Reading a nanobody's fit to a PTS EIIB type-3 domain, one substitution at a time

The target is a PTS EIIB type-3 domain-containing protein from Facklamia, and the binder is a nanobody.

Target sequence: MSKKMILLACGTGMSTTMLVNKIKKIVQDQELNYDFHACSMDEANAIMDQEKVDVLLLGPQVAYMENSISKARAPQGINVGVINKDDYGLANGKNVLTYAETLL

Starting nanobody: QVQLQESGGGLVQAGGSLRLSCAASGRTFSNFVMGWFRQAPGTEREFVAAIRWSDGSTYYADSVKGRFTISIDKAKNTVYLQMNSLKPEDTAVYYCAAIDLLSEEPDNHYWGQGTQVTVSS

The two are predicted to dock like this:
């Protein structure tokens, strides 16, 4: 059973650290078969160039890139979504993970 | 085989309310995310709301947050979308979706046939 790979790209902000830690804990506690990585947009591009990625989530600070990234990455089968401001800012890990799962 | 049947669509005046239902059958849904998507003529299908079957976690598109509520009745295998304070821009065909989180298959999304919602001004 292959793991699903979910990336979260953020431009800046400490909210990302809280959100990422909450999501990783859910993945661990529920024994979900996901690789979940948060990174810069440059790191996300490097990963998407080299590895199979199923979902790319964009934080609010890089949301403006959604259309260009979706078009560029569609041939690879990568689904792209933007995290809403409230769930990102409040680090609602369960909500963000649920959104990512609709994109798998 | 997953089957999804929507109901509850119709014509409603702006400011009104509708409740959509999606009866799901054919499997146990414990490892699914259930959702609603919509599509107006000439547009791409857009995400509306989702609920994780196992723990009830929800997620809403910004355009509907605060107005729409997704819920499930596990005993009836039914997903609901309560739509309040409806606006003309909510006019679309609404599709129920089921996403199998354990599937390795490319077609891990299952769709209903859709129900029309029309909001008049």
């Amino acid at each position: 059973m292959s793991k699903k790979m979910i990336l979260l790209a953020c431009g800046t902000g400490m909210s990302t650290t809280m959100l990422v830690n909450k999501i990783k804990k859910i993945v661990q506690d529920q024994e979900l078969n996901y690789d979940f990585h948060a990174c810069s947009m440059d790191e996300a591009n490097a990963i998407m160039d080299q590895e199979k990625v199923d979902v790319l989530l964009l934080g609010p600070q890089v949301a403006y890139m959604e259309n260009s990234i979706s078009k560029a990455r569609a041939p690879q089968g990568i689904n792209v979504g933007v995290i809403n401001k409230d769930d990102y800012g409040l680090a609602n890990g369960k909500n963000v993970l649920t959104y990512a799962e609709t994109l798998l | 085989q997953v089957q999804l049947q929507e109901s509850g669509g119709g014509l409603v005046q702006a400011g009104g309310s509708l409740r959509l239902s999606c009866a799901a059958s054919g499997r146990t849904f414990s490892n699914f995310v259930m959702g609603w998507f919509r599509q107006a003529p000439g547009t791409e299908r857009e995400f509306v709301a989702a609920i994780r079957w196992s723990d009830g976690s929800t997620y809403y598109a910004d355009s509907v947050k605060g107005r729409f509520t997704i819920s499930i009745d596990k005993a009836k295998n039914t997903v609901y979308l309560q739509m309040n304070s409806l606006k003309p821009e909510d006019t679309a065909v609404y599709y129920c979706a089921a996403i199998d989180l354990l599937s390795e298959e490319p077609d891990n999304h299952y769709w209903g046939q859709g129900t029309q919602v029309t909001v008049s001004s």

Every structure and every binding effect described here is a computed prediction, and nothing has been measured in a laboratory. Residues are numbered sequentially along each chain.

The first candidate carries two neighbouring substitutions in CDR3 of the binder, Leu102→Asp and Ser103→Leu. Together they are expected to reduce affinity, so the starting design remains the current lead. Before the change, Leu102 only grazes target Met1, and Ser103 only grazes target Lys4. Afterwards the model cannot place the pair reliably. One plausible reason is that Asp102 puts a charge where a greasy side chain sat near methionine, but the two changes cannot be separated.

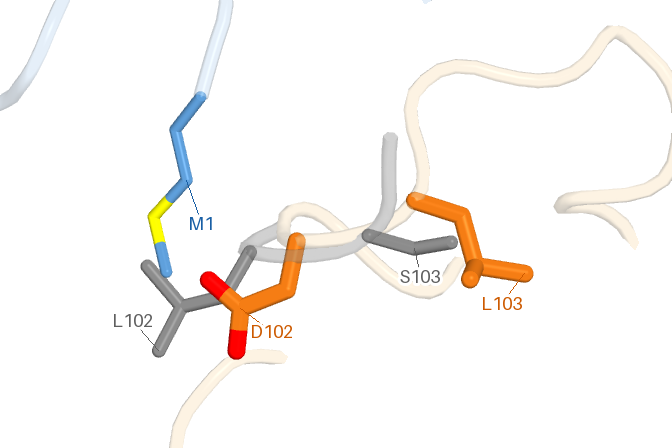
Close-up of Leu102→Asp and Ser103→Leu near target Met1, with the old side chains in gray, the new ones in orange and the target in blue. Each close-up shows one of several predicted models, with close polar atoms joined by dashes; the text follows the consensus of the predictions, so the two can differ.

The next candidate changes one CDR2 residue, Thr58→Lys. The substitution is predicted to improve binding, and it becomes the current lead. Thr58 sits at the edge of target Asn95 without a firm contact; Lys58 forms a hydrogen bond to Asn95 through its own backbone. Nearby, the side chain of binder Tyr59 gains a hydrogen bond to the backbone of target Val82. The lysine side chain itself shows no clear contact, so the contacts only partly explain the gain.

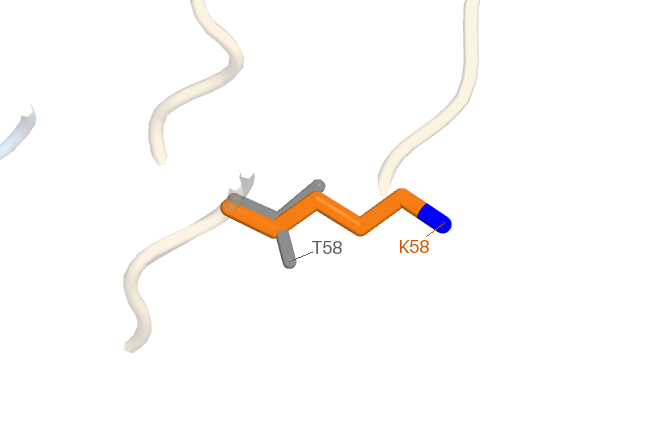
Close-up of Thr58→Lys, with no target residue close enough to be drawn.

Two adjacent CDR3 substitutions follow, Glu104→Asp and Glu105→Arg. The pair is predicted to be advantageous, and the current lead now includes both. Glu104 rests against target Met1. Asp104 keeps that contact and adds hydrogen bonds to target Ser2 and a salt bridge with target Lys4. Position 105 has no steady contact before or after. Elsewhere, binder Asp55 gains a hydrogen bond to target Gln30, while Tyr59 touches target Thr98 but loses its bond to Val82. The new pairing of opposite charges at Lys4 probably helps, though Arg105 was not tested apart.

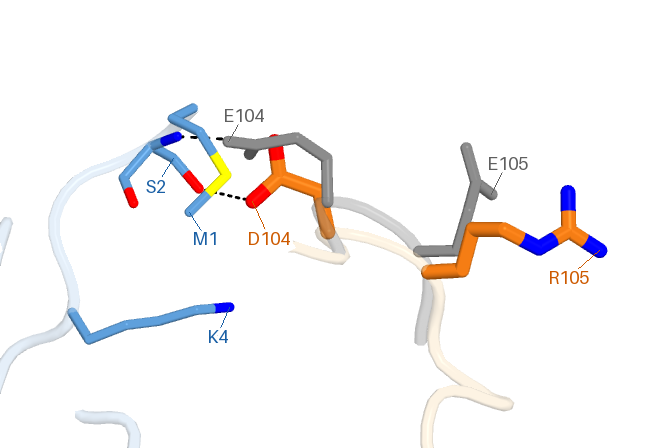
Close-up of Glu104→Asp and Glu105→Arg near target Met1, Ser2 and Lys4.

Another candidate combines Tyr59→Glu in CDR2 with Leu101→Tyr in CDR3. This combination is predicted to impair binding severely, and the current lead stands. In that lead, Tyr59 hydrogen-bonds to target Asn84 and lies against Asn84, Asp87, Asn95, Thr98 and Tyr99, while Leu101 rests against target Glu101. With both replaced, the model offers no dependable placement. Glutamate lacks tyrosine's aromatic ring and brings a negative charge close to Asp87, which may contribute, but the share of each substitution is unknown.

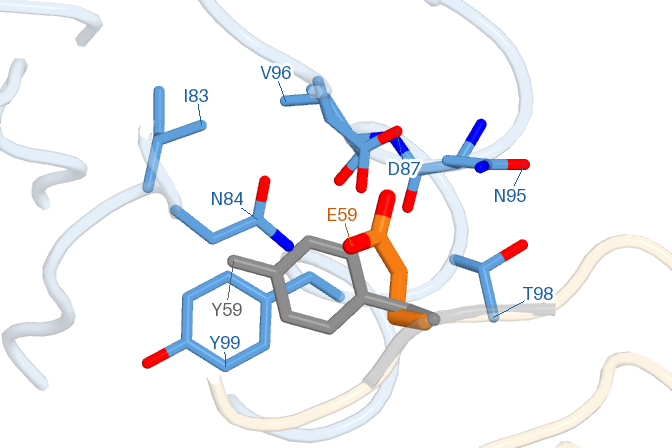
Close-up of Tyr59→Glu, laid onto the earlier design's pose, with target Ile83, Asn84, Asp87, Asn95, Val96, Thr98 and Tyr99.

Asp55→Asn, in CDR2, is a small change on paper. It is nonetheless expected to reduce affinity greatly, and it is not carried forward. Asp55 hydrogen-bonds to target Gln30, whereas Asn55 merely skims Gln30 and Lys94. Other contacts shift too: binder Arg52 loses its hydrogen bond to Gln30, Asp104 loses its salt bridge with Lys4, and Tyr59 trades Thr98 for Val96. The loss of aspartate's negative charge is a likely factor, since the two side chains are otherwise similar in size.

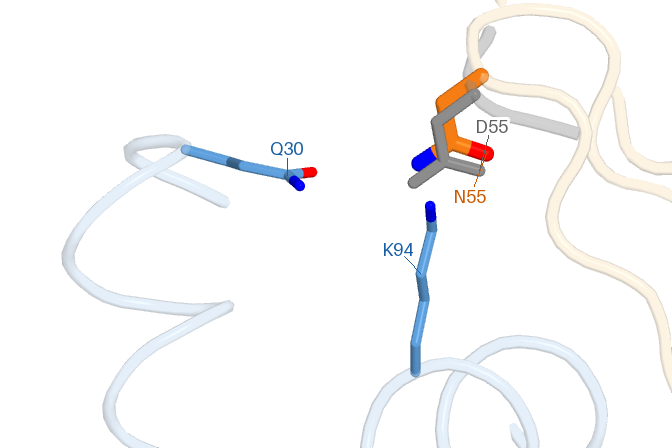
Close-up of Asp55→Asn near target Gln30 and Lys94.

Arg52→Met, also in CDR2, comes next. It is predicted to be highly damaging, leaving the current lead in place. Arg52 hydrogen-bonds to target Gln30 and both touches and forms a salt bridge with target Glu101. Once methionine replaces it, the binder's placement becomes uncertain. Methionine is uncharged and cannot form that salt bridge, which probably accounts for much of the loss.

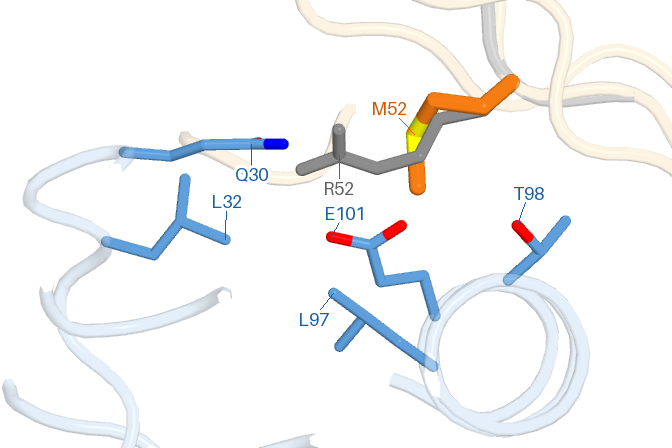
Close-up of Arg52→Met, laid onto the earlier design's pose, with target Gln30, Leu32, Leu97, Thr98 and Glu101.

In CDR3, Leu101→Ile swaps one hydrophobic residue for its isomer. It is predicted to be tolerated, with binding about the same, so the current lead keeps leucine. Both side chains rest against target Glu101. Their matching size and greasy character likely explain why so little changes.

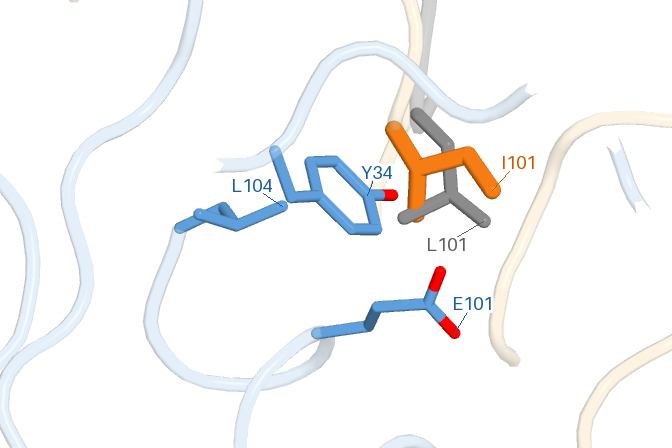
Close-up of Leu101→Ile near target Tyr34, Glu101 and Leu104.

A further candidate pairs Val33→Asn in CDR1 with His109→Ile in CDR3. The two together are expected to reduce affinity sharply, and neither is kept. Val33 lies against target Glu101, while His109 makes only slight contact with target Thr102 and Leu104. The model no longer settles on a trustworthy arrangement for the variant. Asparagine is polar where valine is hydrophobic, which may matter, but this candidate alone cannot say which substitution does the harm.

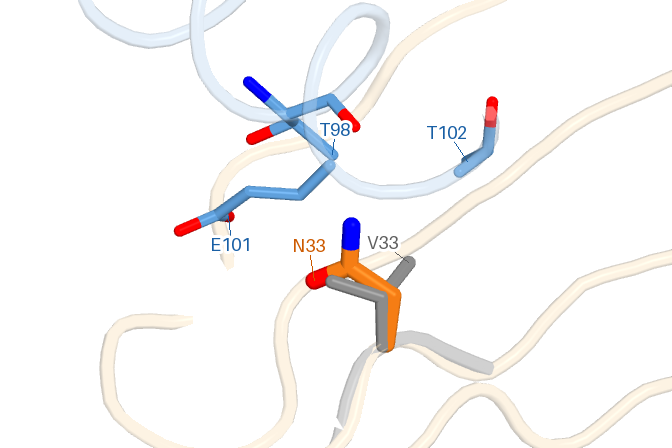
Close-up of Val33→Asn, laid onto the earlier design's pose, with target Thr98, Glu101 and Thr102.

Position 52 is revisited with Arg52→Leu. This too is predicted to impair binding severely, and arginine stays in the current lead. The contacts at stake are the hydrogen bond to target Gln30 and the salt bridge with target Glu101; with leucine, no reliable contacts can be read. Like methionine, leucine has no charge to offer Glu101, the probable root of the problem.

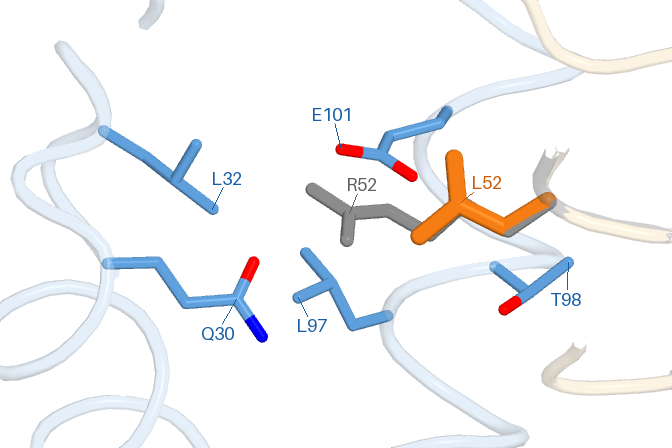
Close-up of Arg52→Leu, laid onto the earlier design's pose, with target Gln30, Leu32, Leu97, Thr98 and Glu101.

Ser57→Tyr places a large aromatic residue in CDR2. The substitution is predicted to be very damaging, and the current lead is unchanged. Ser57 sits snugly against target Lys94, but with Tyr57 the modelled interface loses its certainty. Tyrosine is much bulkier than serine, so crowding is a reasonable suspicion.

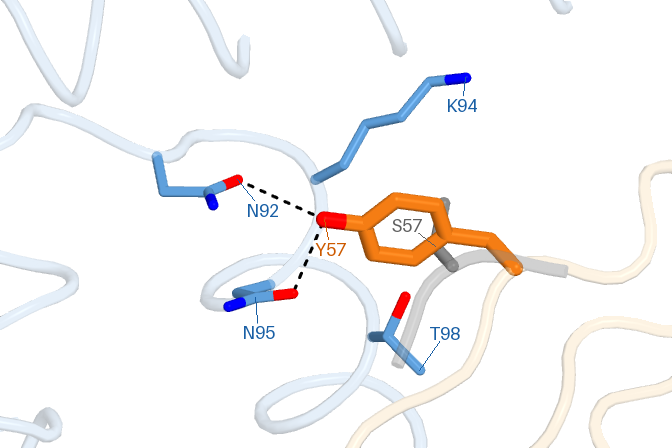
Close-up of Ser57→Tyr near target Asn92, Lys94, Asn95 and Thr98.

Val33→Asn now appears by itself in CDR1. Even alone, it is expected to reduce affinity greatly, so valine remains. The contact between Val33 and target Glu101 is no longer modelled with confidence. This shows that the asparagine is enough to cause a large predicted loss without any change at position 109. Replacing a hydrophobic side chain with a polar one is the likely cause.

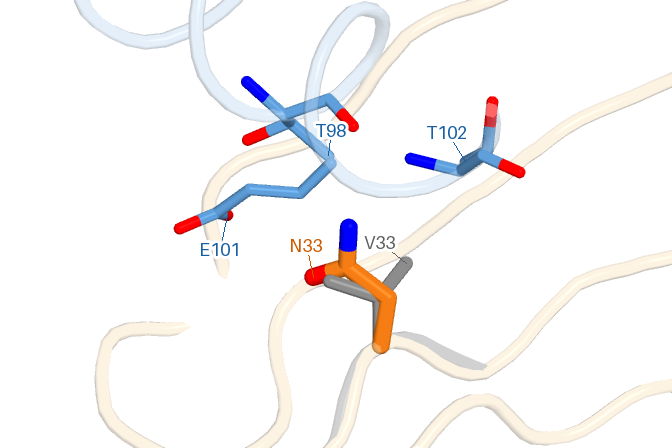
Close-up of Val33→Asn, laid onto the earlier design's pose, with target Thr98, Glu101 and Thr102.

Two CDR2 residues change together in the next candidate, Ile51→Met and Tyr59→Trp. The combination is predicted to impair binding severely and is set aside. Ile51 is only at the fringe of target Thr98, whereas Tyr59 hydrogen-bonds to target Asn84 and touches several residues around it. The variant yields no dependable pose. Tryptophan keeps an aromatic ring system but is larger and lacks tyrosine's hydroxyl, a possible reason, although Met51 may share the blame.

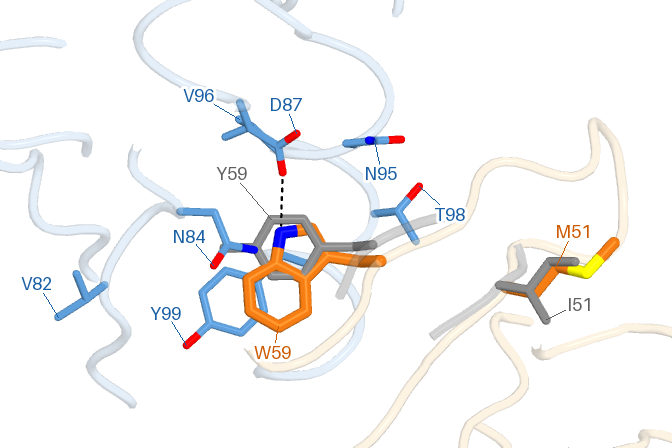
Close-up of Ile51→Met and Tyr59→Trp near target Val82, Asn84, Asp87, Asn95, Val96, Thr98 and Tyr99.

His109→Arg, in CDR3, is expected to enhance affinity greatly, and it joins the current lead. Where His109 made only slight contact, the Arg109 side chain hydrogen-bonds to the backbone of target Thr102 and Leu104. Binder Arg105 also gains hydrogen bonds to the backbone of target Asp54 and Gly77, and Phe47 now touches Thr102; Asp104 gives up its contact with Met1. Arginine's length and several hydrogen-bonding groups plausibly suit this stretch of exposed backbone.

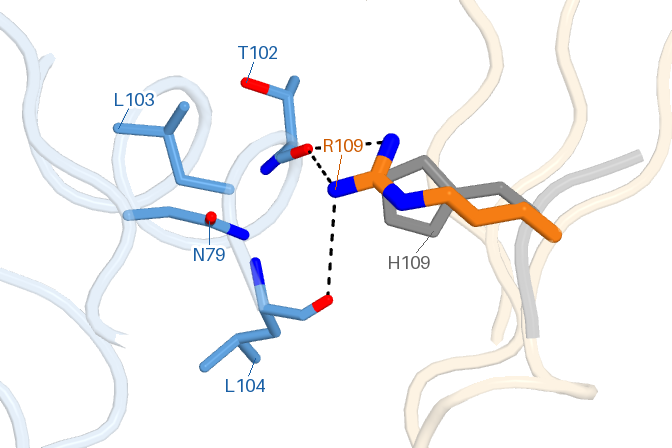
Close-up of His109→Arg near target Asn79, Thr102, Leu103 and Leu104.

Back in CDR2, a candidate combines Ser57→Gln with Lys58→Ser. The pair is predicted to be strongly damaging, and the current lead holds. It puts at risk the contact of Ser57 with target Lys94 and the backbone hydrogen bond from Lys58 to target Asn95, and the model cannot confirm either afterwards. Glutamine is larger than serine, which could disturb a close fit, but the effects of the two substitutions are not separable here.

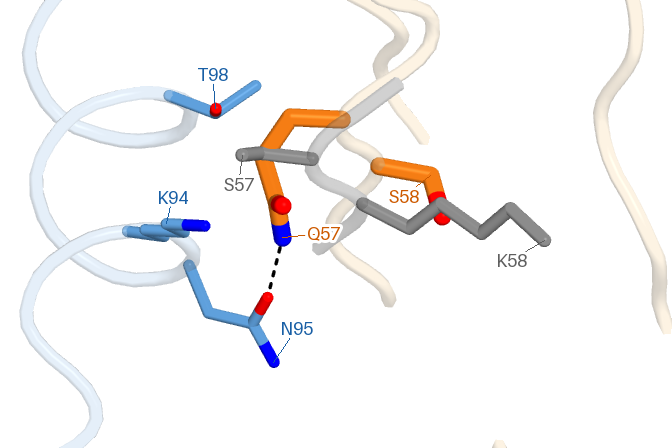
Close-up of Ser57→Gln and Lys58→Ser near target Lys94, Asn95 and Thr98.

Lys58→Asn tests position 58 on its own. It is predicted to be tolerated, with essentially no change, and the current lead retains lysine. Asn58 makes the same backbone hydrogen bond to target Asn95. Because that bond does not come from the side chain, the exchange probably costs little.

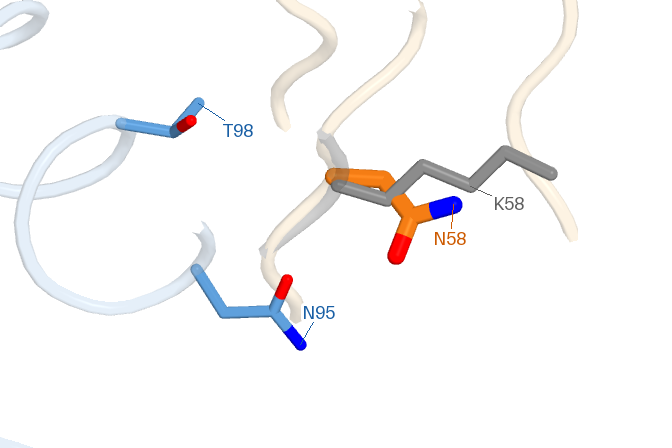
Close-up of Lys58→Asn near target Asn95 and Thr98.

Arg52→Ser and Leu101→Tyr are then tried together, one in CDR2 and one in CDR3. Binding is expected to weaken greatly, and both are left out. Arg52 holds target Gln30 and Glu101, and Leu101 also rests against Glu101; none of this can be read reliably in the variant. Serine is short and uncharged, so losing the salt bridge is a probable contributor, while the effect of Tyr101 stays unresolved.

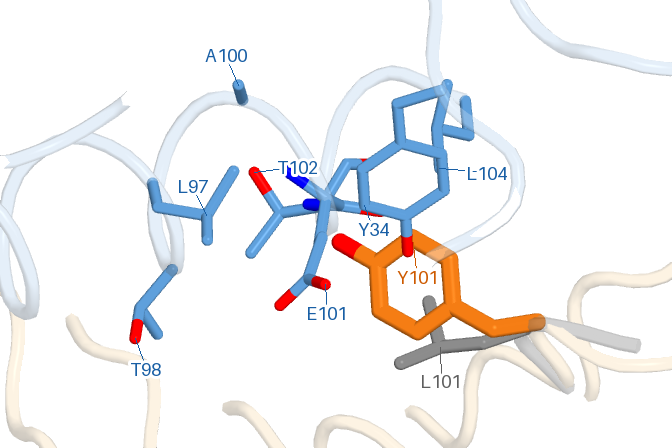
Close-up of Leu101→Tyr, laid onto the earlier design's pose, with target Tyr34, Leu97, Thr98, Ala100, Glu101, Thr102 and Leu104.

Arg109→Gln keeps a polar side chain in CDR3 but removes its charge. It is predicted to impair binding severely, and arginine is retained. The hydrogen bonds from Arg109 to the backbone of target Thr102 and Leu104 are no longer supported by a confident model. Glutamine is shorter and neutral, and probably cannot stand in for arginine here.

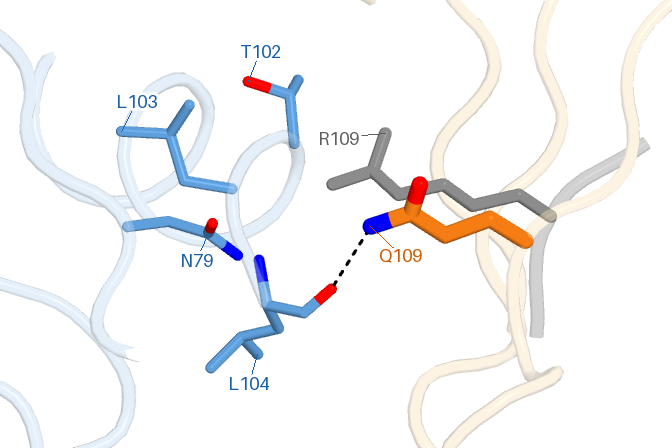
Close-up of Arg109→Gln near target Asn79, Thr102, Leu103 and Leu104.

The best design overall is therefore the start plus Thr58→Lys, Glu104→Asp, Glu105→Arg and His109→Arg, and it is predicted to bind far better than the starting nanobody.

Final nanobody: QVQLQESGGGLVQAGGSLRLSCAASGRTFSNFVMGWFRQAPGTEREFVAAIRWSDGSKYYADSVKGRFTISIDKAKNTVYLQMNSLKPEDTAVYYCAAIDLLSDRPDNRYWGQGTQVTVSS

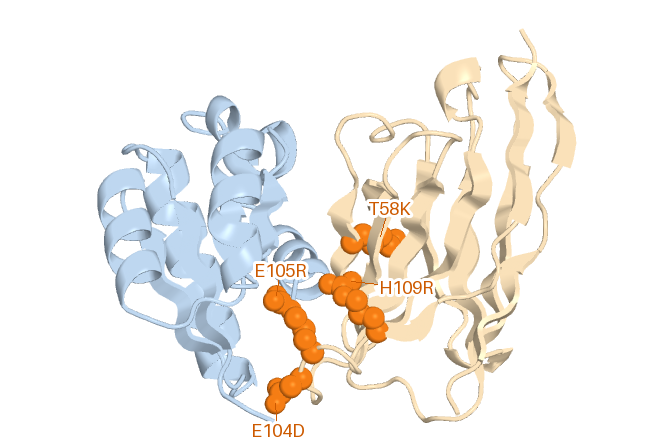
The whole final complex, with the target in pale blue, the binder in pale orange and the side chains that differ from the start as orange spheres.

What does this target want from a binder? The predictions favor a positive charge facing target Glu101: Arg52 fills that role, and neither methionine nor leucine replaces it. Beside it, position 33 favors a small hydrophobic residue, valine, over asparagine. Position 101 accepts leucine or isoleucine; tyrosine there was seen only alongside other disruptive changes, so it remains in doubt.

Around target Asn84 and Asn95, Tyr59 looks valuable for its ring and hydrogen bonds, though both of its replacements came with a second substitution. Position 57 favors small serine over bulky tyrosine, and position 55 favors aspartate over asparagine. Position 58 is more forgiving, with lysine and asparagine about equal.

At the target's two ends, the predictions favor a negative residue at 104, near Ser2 and Lys4, and arginine at 109, reaching the backbone near Thr102 and Leu104. Arg105 appears to join in once Arg109 is present, but its own share is unproven. The things to avoid are losing the charge at 52, 55 or 109, adding bulk at 57, and placing a polar residue at 33.